A binder at this site has two kinds of chemistry to satisfy at once: it must cover a patch of leucine, valine and proline side chains while accommodating the charged glutamates beside it. The target is an ArsR family transcriptional regulator from Halobacteria, and the binder is a nanobody of 122 residues. All structures and binding effects described here are computed, and none has been measured in a laboratory.

Target sequence: MSASDAEAVNDDPSIDRWERVRDLPPSAKLVAKVLEYEETLSQSELAEETLLPPRTVRYALTRLEEADAVESRFSFTDARKRLYTLAL

Starting nanobody: QVQLQESGGGSVQAGGSLKLSCAASGRPLSELVIGWFRQAPGQDREFVATIFWGQFAFYADSVKGRFTISRDNAKNTGYLQMNSLKPEDTAVYYCAARLPRRTNSGGSSRYWGQGTQVTVSS

Backbone model:
Amino acid sequence: MSASDAEAVNDDPSIDRWERVRDLPPSAKLVAKVLEYEETLSQSELAEETLLPPRTVRYALTRLEEADAVESRFSFTDARKRLYTLAL
Amino acid sequence: QVQLQESGGGSVQAGGSLKLSCAASGRPLSELVIGWFRQAPGQDREFVATIFWGQFAFYADSVKGRFTISRDNAKNTGYLQMNSLKPEDTAVYYCAARLPRRTNSGGSSRYWGQGTQVTVSS
Repeated sequence: MSASDAEAVNDDPSIDRWERVRDLPPSAKLVAKVLEYEETLSQSELAEETLLPPRTVRYALTRLEEADAVESRFSFTDARKRLYTLAL
Repeated sequence: QVQLQESGGGSVQAGGSLKLSCAASGRPLSELVIGWFRQAPGQDREFVATIFWGQFAFYADSVKGRFTISRDNAKNTGYLQMNSLKPEDTAVYYCAARLPRRTNSGGSSRYWGQGTQVTVSS
């Protein structure tokens, strides 16, 4: 999808939200979409939900963080566990 | 409570095509994440492709552009179309399925098929 095709037809903030991930790898788009549906998940839970290899999920999350498309925090129940949430 | 039955494996010459099927029972396919894995002799099981819900698909680099994962919810069946096959694609191919966490709260529910052999001769 080119930027010119998306810009004027729909002023919906959700379309503008997703522009930040448009050029990211397919794995990052999949992870972002899973987070939209599931809300908050750890890296291991994302690997389970997507059936993707763990290193592919880690790479996807790195790319999403670089694009400011996700945010993370440590879990209440396990402070070593990072939880990711869509920040679009 | 989900059963997966694979079919469509066989022998083919390099450059050929095969289409694998994964028939699911016990739950509607629309509720499942479907994936394909493969295992060559003496190697660990390797990720091939996954399709989340309807159309979100992701592929291992080694098969991207040659393989297509899809699903037909009306037939409760997932598919892996394999084109331009190479000898290194020789492996047992396994269908896997998983219930999303929202559908199956609190549990890990991953299901595997029995595997189907794909042999690609040079």

Residues are numbered sequentially along each chain, without an antibody numbering scheme. Each mutant is made from the running best, initially the starting nanobody. Target residues are called out as such, and all others belong to the binder, whose binding loops are CDR1, CDR2 and CDR3.

Problem: G35 in CDR1 grazes target L51, and F52 in CDR2 rests on target L30 and V34. Is the G35K, F52W mutant predicted to out-bind the running best?

Solution: No, it falls short, and no reliable pose emerges. Both edits add bulk and may crowd the interface, but their effects cannot be separated.

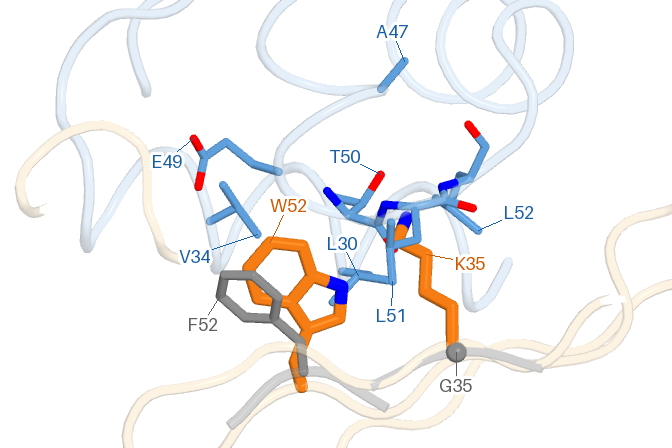
G35K and F52W laid onto the earlier pose near target L30, V34 and L51, with old side chains gray, new ones orange and target residues blue. Dashes in these pictures mark polar contacts in a single prediction; a bond that most other predictions lack is treated as absent in the text.

Problem: W53 in CDR2 lies against target K33 and Y37. Does W53I tend to improve or spoil predicted binding?

Solution: It tends to improve it, and W53I is carried forward. I53 keeps only the contact with target Y37, while R102 stops packing against target E39. The contacts alone do not explain the gain, though a compact hydrophobic group may fit more easily than the broad indole ring.

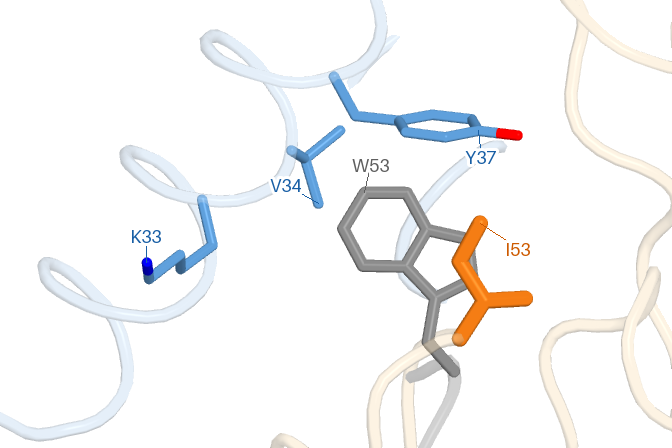
W53I beside target K33, V34 and Y37.

Problem: I34 grazes target L51, and I53 meets target Y37. R102 in CDR3 also leans on target Y37, hydrogen-bonds with target Y37 and E38, and forms a salt bridge with target E39. Will I34L, I53L and R102E let the modelled binder engage more strongly?

Solution: No, less strongly. Both leucines keep the old contacts, but E102 has no lasting partner. R101 gains contact with target L41 while losing its packing against target E45 and its salt bridge to target E49. Repulsion between E102 and the target's glutamates is plausible, although that edit is not isolated.

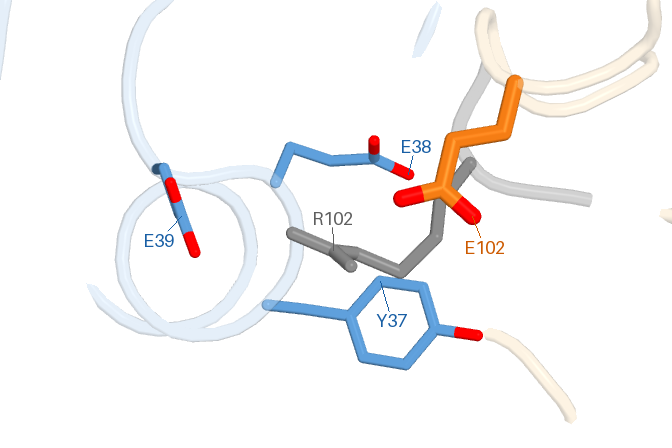
R102E with target Y37, E38 and E39.

Problem: R110 in CDR3 forms a salt bridge with target E48 and touches target L51. State how R110H alters the predicted interaction.

Solution: The interaction is diminished. H110 touches target E48, but the salt bridge and the leucine contact are gone. Histidine is shorter and mostly uncharged, which probably accounts for both losses.

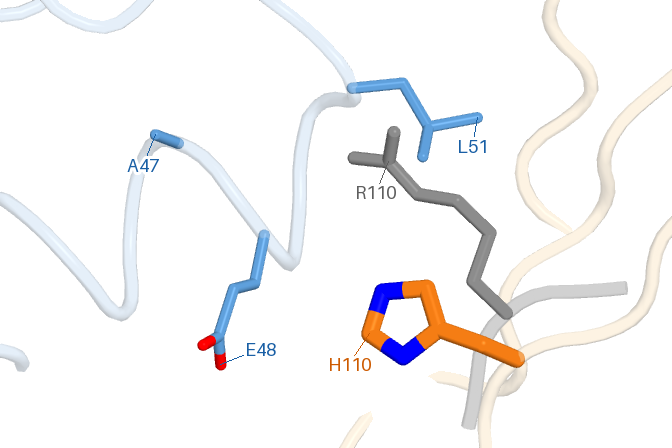
R110H near target A47, E48 and L51.

Problem: Binder T50 in CDR2 hydrogen-bonds to the backbone of target T50 and sits against target L52. Can the T50I mutant be expected to out-bind the running best?

Solution: No, it falls far short and cannot be placed with confidence. Isoleucine is larger and has no hydroxyl, so it probably crowds the target backbone while depriving it of a hydrogen bond.

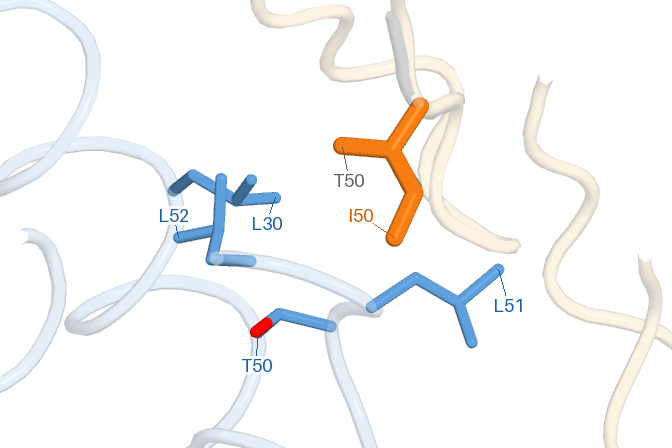
T50I laid onto the earlier pose, with target L30, T50, L51 and L52.

Problem: F56 in CDR2 covers target K29, L30 and K33. R98 in CDR3 touches target E48 and L51 and pairs with target E49, while R102 holds target Y37, E38 and E39. Do F56R, R98T and R102T together improve or spoil predicted binding?

Solution: They spoil it badly, leaving no dependable pose. Removing an aromatic ring and two salt-bridging side chains probably weakens both halves of the interface, but no single edit can be blamed.

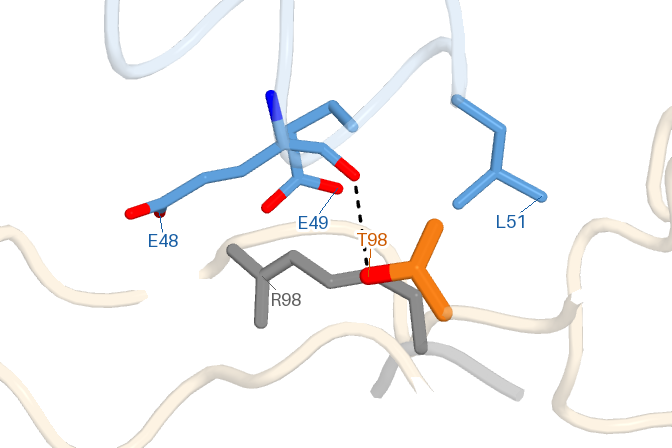
R98T with target E48, E49 and L51.

Problem: Binder T50 offers its hydroxyl to the backbone of target T50, next to target L52. Will T50R let the modelled binder engage more strongly?

Solution: No, far less strongly, and its placement is uncertain. Arginine can donate hydrogen bonds, but its long, charged side chain presumably cannot fit where threonine does.

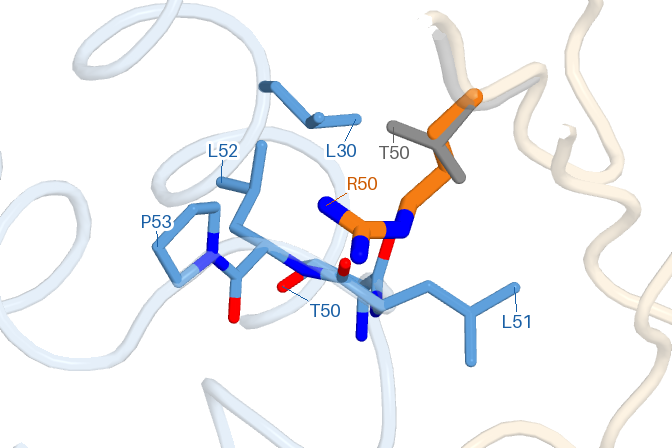
T50R laid onto the earlier pose, near target L30 and T50 through P53.

Problem: V33 in CDR1 rests against target L51. Is the V33I mutant predicted to out-bind the running best?

Solution: No, it falls short, with no trustworthy pose. Isoleucine adds just one methylene group, which suggests that there is little spare room beside this leucine.

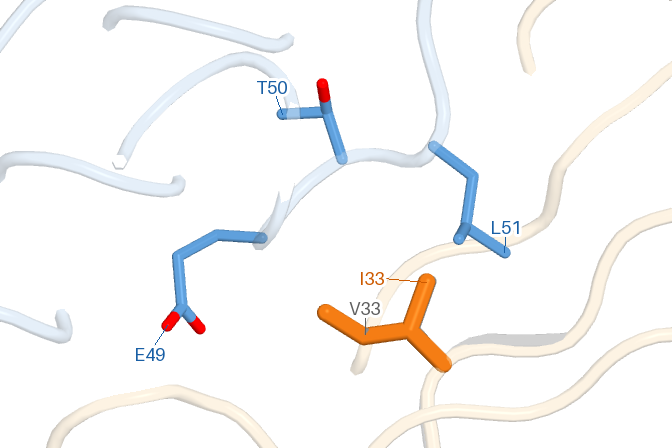
V33I laid onto the earlier pose, with target E49, T50 and L51.

Problem: The ring of F56 lies across target K29, L30 and K33. Does F56Q tend to improve or spoil computed binding?

Solution: It tends to spoil it. Q56 only brushes target K33, which F52 now contacts, and R101 loses its salt bridge to target E49. A flexible amide probably covers the leucine and the hydrocarbon stems of the lysines less well than a flat ring.

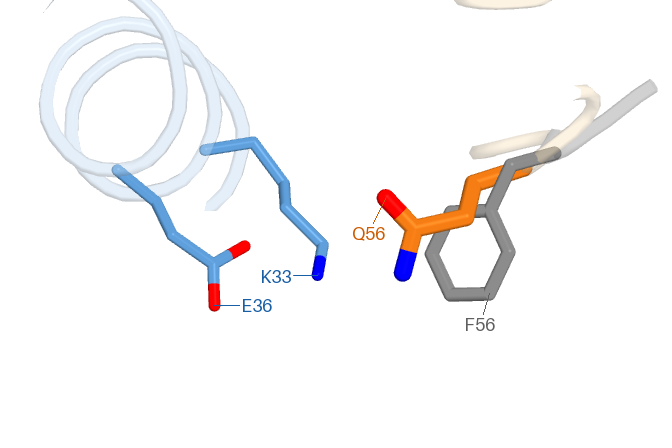
F56Q near target K33 and E36, with the old binder laid onto the new pose.

Problem: V33 touches target L51, while binder T50 meets target L52 and bonds to the backbone of target T50. State how V33L with T50Y alters the predicted interaction.

Solution: The interaction is greatly diminished, and no convincing pose is found. Crowding would agree with the earlier enlargements at both positions, though each edit's share is unknown.

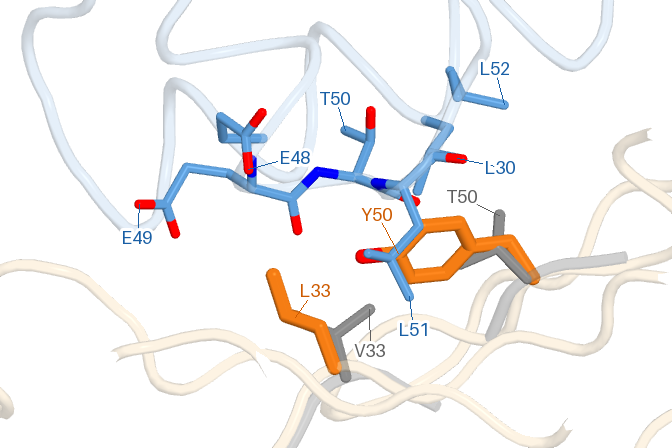
V33L and T50Y laid onto the earlier pose, near target L30 and E48 through L52.

Problem: V33 presents a small, branched hydrocarbon to target L51. Will V33T let the modelled binder engage more strongly?

Solution: Yes, more strongly, and V33T joins the running best. T33 still meets target L51, F52 gains contact with target K33, and R101 loses its salt bridge to target E49. Threonine keeps valine's shape and adds a hydroxyl that may suit the nearby backbone, though no new hydrogen bond appears here.

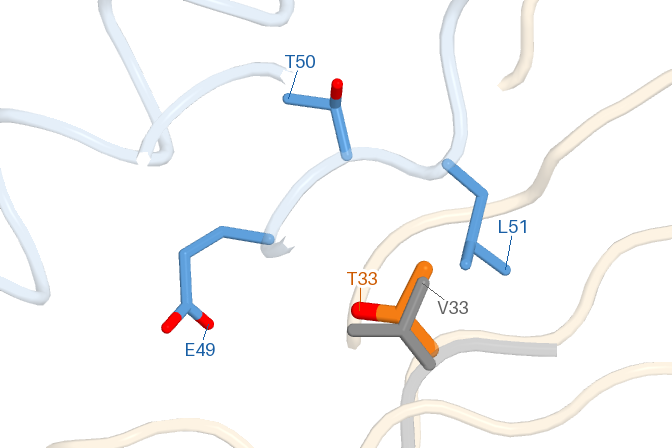
V33T beside target E49, T50 and L51.

Problem: A57 in CDR2 only skims target P26. Can the A57T mutant be expected to out-bind the running best?

Solution: No, it roughly ties, and the edit is not kept. T57 skims the same proline, while contacts lapse between F56 and target K29 and between P100 and target Y37. The position seems too peripheral for this edit to matter much.

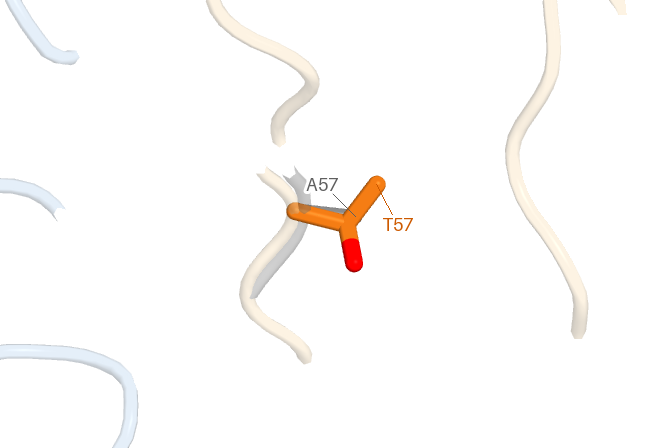
A57T, with no target residue close enough to be drawn.

Problem: R101 in CDR3 hydrogen-bonds through its backbone to target E38 and E49. It also lies along target E45 and E49, forming a salt bridge with the former. Does R101H improve or spoil predicted binding?

Solution: It tends to spoil it. H101 keeps the backbone bonds but loses the packing and salt bridge, and F56 leaves target K29. Arginine's reach and charge apparently add something that the backbone alone cannot supply.

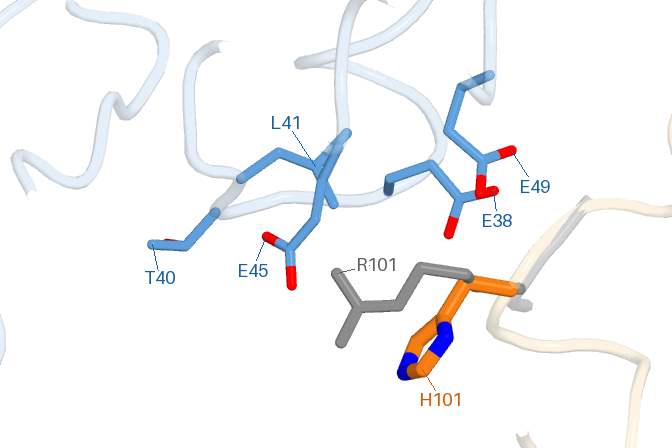
R101H among target E38, T40, L41, E45 and E49.

Problem: F56 rests on target K29 and L30, and R101 engages target E38, E45 and E49. State how F56K with R101Y alters the computed interaction.

Solution: The interaction is greatly diminished, and the binder adopts a different pose. K56 has no stable contact, while Y101 lands on target P26 and L30, away from the glutamates. Losing two anchors together may be what lets the binder shift.

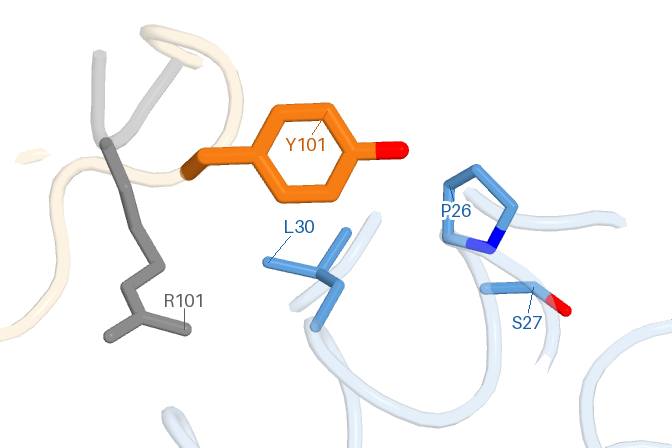
R101Y near target P26, S27 and L30, with the old binder laid onto the new pose.

Problem: F52 touches target L30, K33, V34 and Y37, while R102 holds target Y37, E38 and E39. Will F52Y with R102Q let the modelled binder engage more strongly?

Solution: No, less strongly. Y52 keeps its other partners but loses target Y37, as does P100. Q102 makes no lasting contact, and R101 no longer packs against target E49. The lost arginine interactions are a likely cause, but the added hydroxyl at position 52 may contribute.

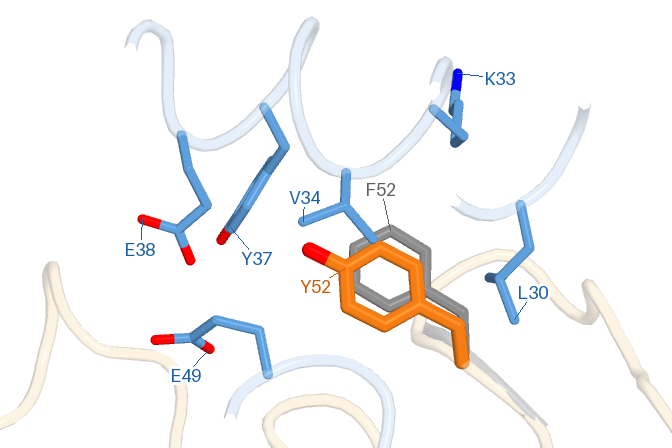
F52Y with target L30, K33, V34, Y37, E38 and E49.

Problem: I34 in CDR1 makes only glancing contact with target L51. Is the I34F mutant predicted to out-bind the running best?

Solution: No, it falls short. F34 makes the same glancing contact, so the interface offers no explanation. The ring might disturb the nanobody's own packing.

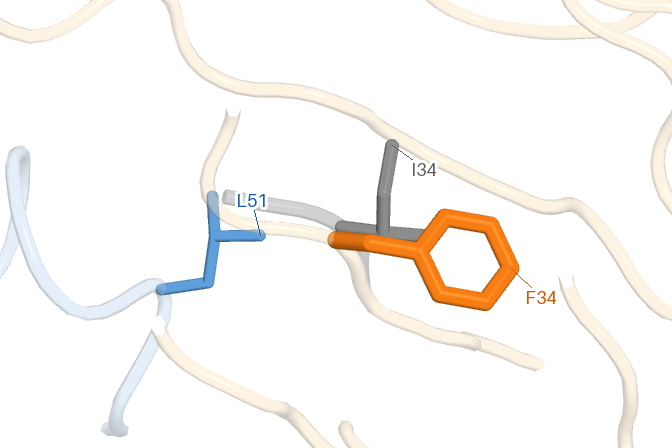
I34F near target L51.

Problem: F52 contacts target L30, K33, V34 and Y37, F56 contacts target K29 and L30, and L99 in CDR3 has no regular target partner. Do F52V, F56Y and L99I improve or spoil predicted binding?

Solution: They tend to improve it, and all three are carried forward. V52 retains target L30 and V34, Y56 spans target K29, L30 and K33, and I99 brushes target E49. A smaller residue at 52 may let the neighbouring ring settle against the helix, but the gain belongs to the combination.

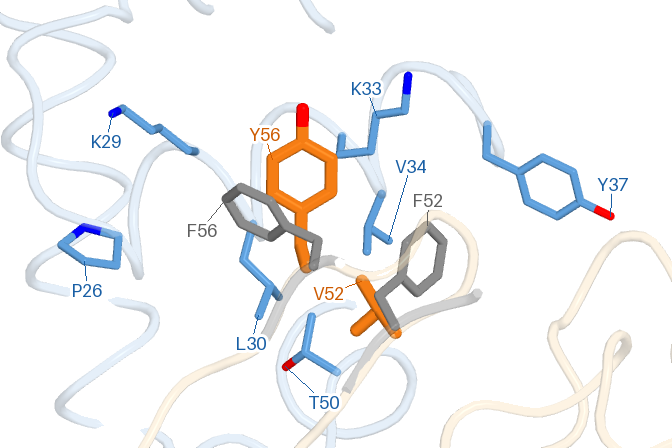
F52V and F56Y with target residues including K29, L30, K33, V34 and Y37.

Problem: A57 now grazes target L30. R98 lies against target E48, E49 and L51, forming salt bridges with both glutamates. State how A57T with R98K alters the predicted interaction.

Solution: The interaction is enhanced, and both edits enter the running best. T57 lightly touches target P26 and L30. K98 keeps the same neighbours but bridges only to target E49, against which R101 stops packing. The earlier tie for A57T hints that the slimmer lysine helps, but that tie comes from a different background, and the contacts do not explain the gain.

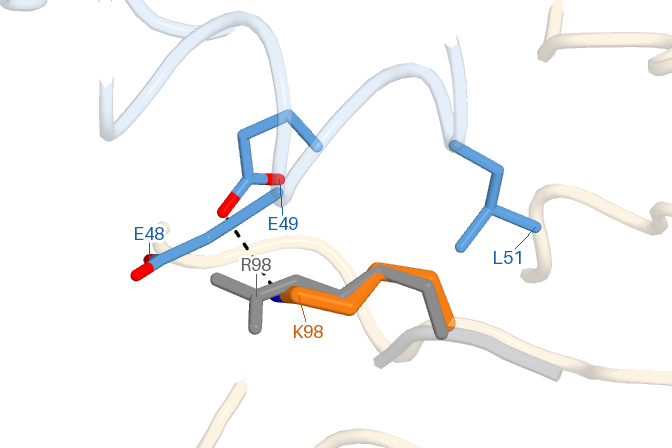
R98K beside target E48, E49 and L51.

Problem: I34 skims target L51, and Y56 covers target K29, L30 and K33. Will I34V with Y56F let the modelled binder engage more strongly?

Solution: No, about as strongly, so the running best stands. Both positions keep their contacts, and T33 gains a hydrogen bond to the backbone of target E49. Unless the edits offset each other, the ring at 56 seems to matter more than its hydroxyl.

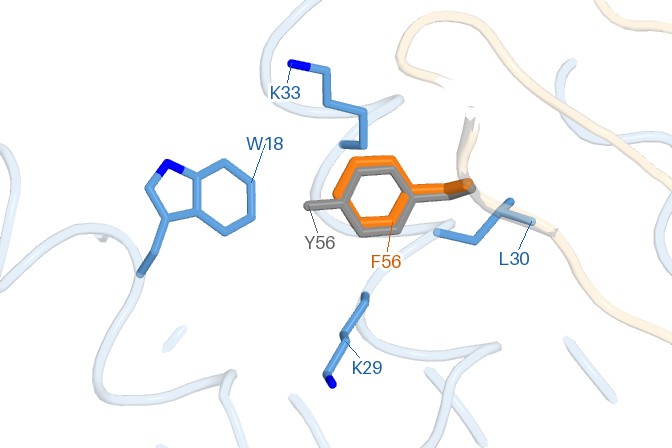
Y56F with target W18, K29, L30 and K33.

The best design overall carries V33T, F52V, W53I, F56Y, A57T, R98K and L99I. It is predicted to bind far better than the starting nanobody, and its interface is modelled with confidence.

Final sequence: QVQLQESGGGSVQAGGSLKLSCAASGRPLSELTIGWFRQAPGQDREFVATIVIGQYTFYADSVKGRFTISRDNAKNTGYLQMNSLKPEDTAVYYCAAKIPRRTNSGGSSRYWGQGTQVTVSS

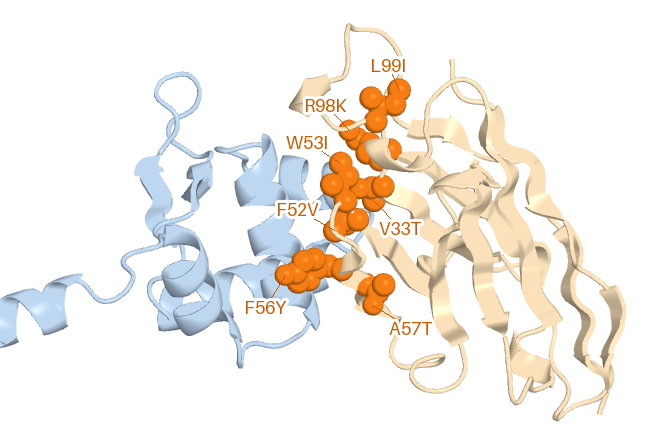
The whole final complex, with the target pale blue, the binder pale orange and the side chains that differ from the start as orange spheres.

Against the target helix bearing K29, L30, K33, V34 and Y37, the predictions favor an aromatic ring at binder position 56 and compact hydrophobic residues beside it: isoleucine at 53 and, as part of a combination, valine at 52. Around target T50, L51 and L52, they favor threonine at binder positions 33 and 50, the latter bonding to the target backbone. Binder F37, F47 and F58 complete the hydrophobic cover, though no mutant tests them.

Facing target E38, E39, E45, E48 and E49, the predictions favor a CDR3 rich in long, positive side chains, with lysine or arginine at 98 and arginine at 101, 102 and 110. They disfavor shorter or neutral replacements there, judging from single edits at 101 and 110 and from combinations at 98 and 102. They also disfavor giving up the ring at binder position 56 or adding bulk at 33, 34 or 50.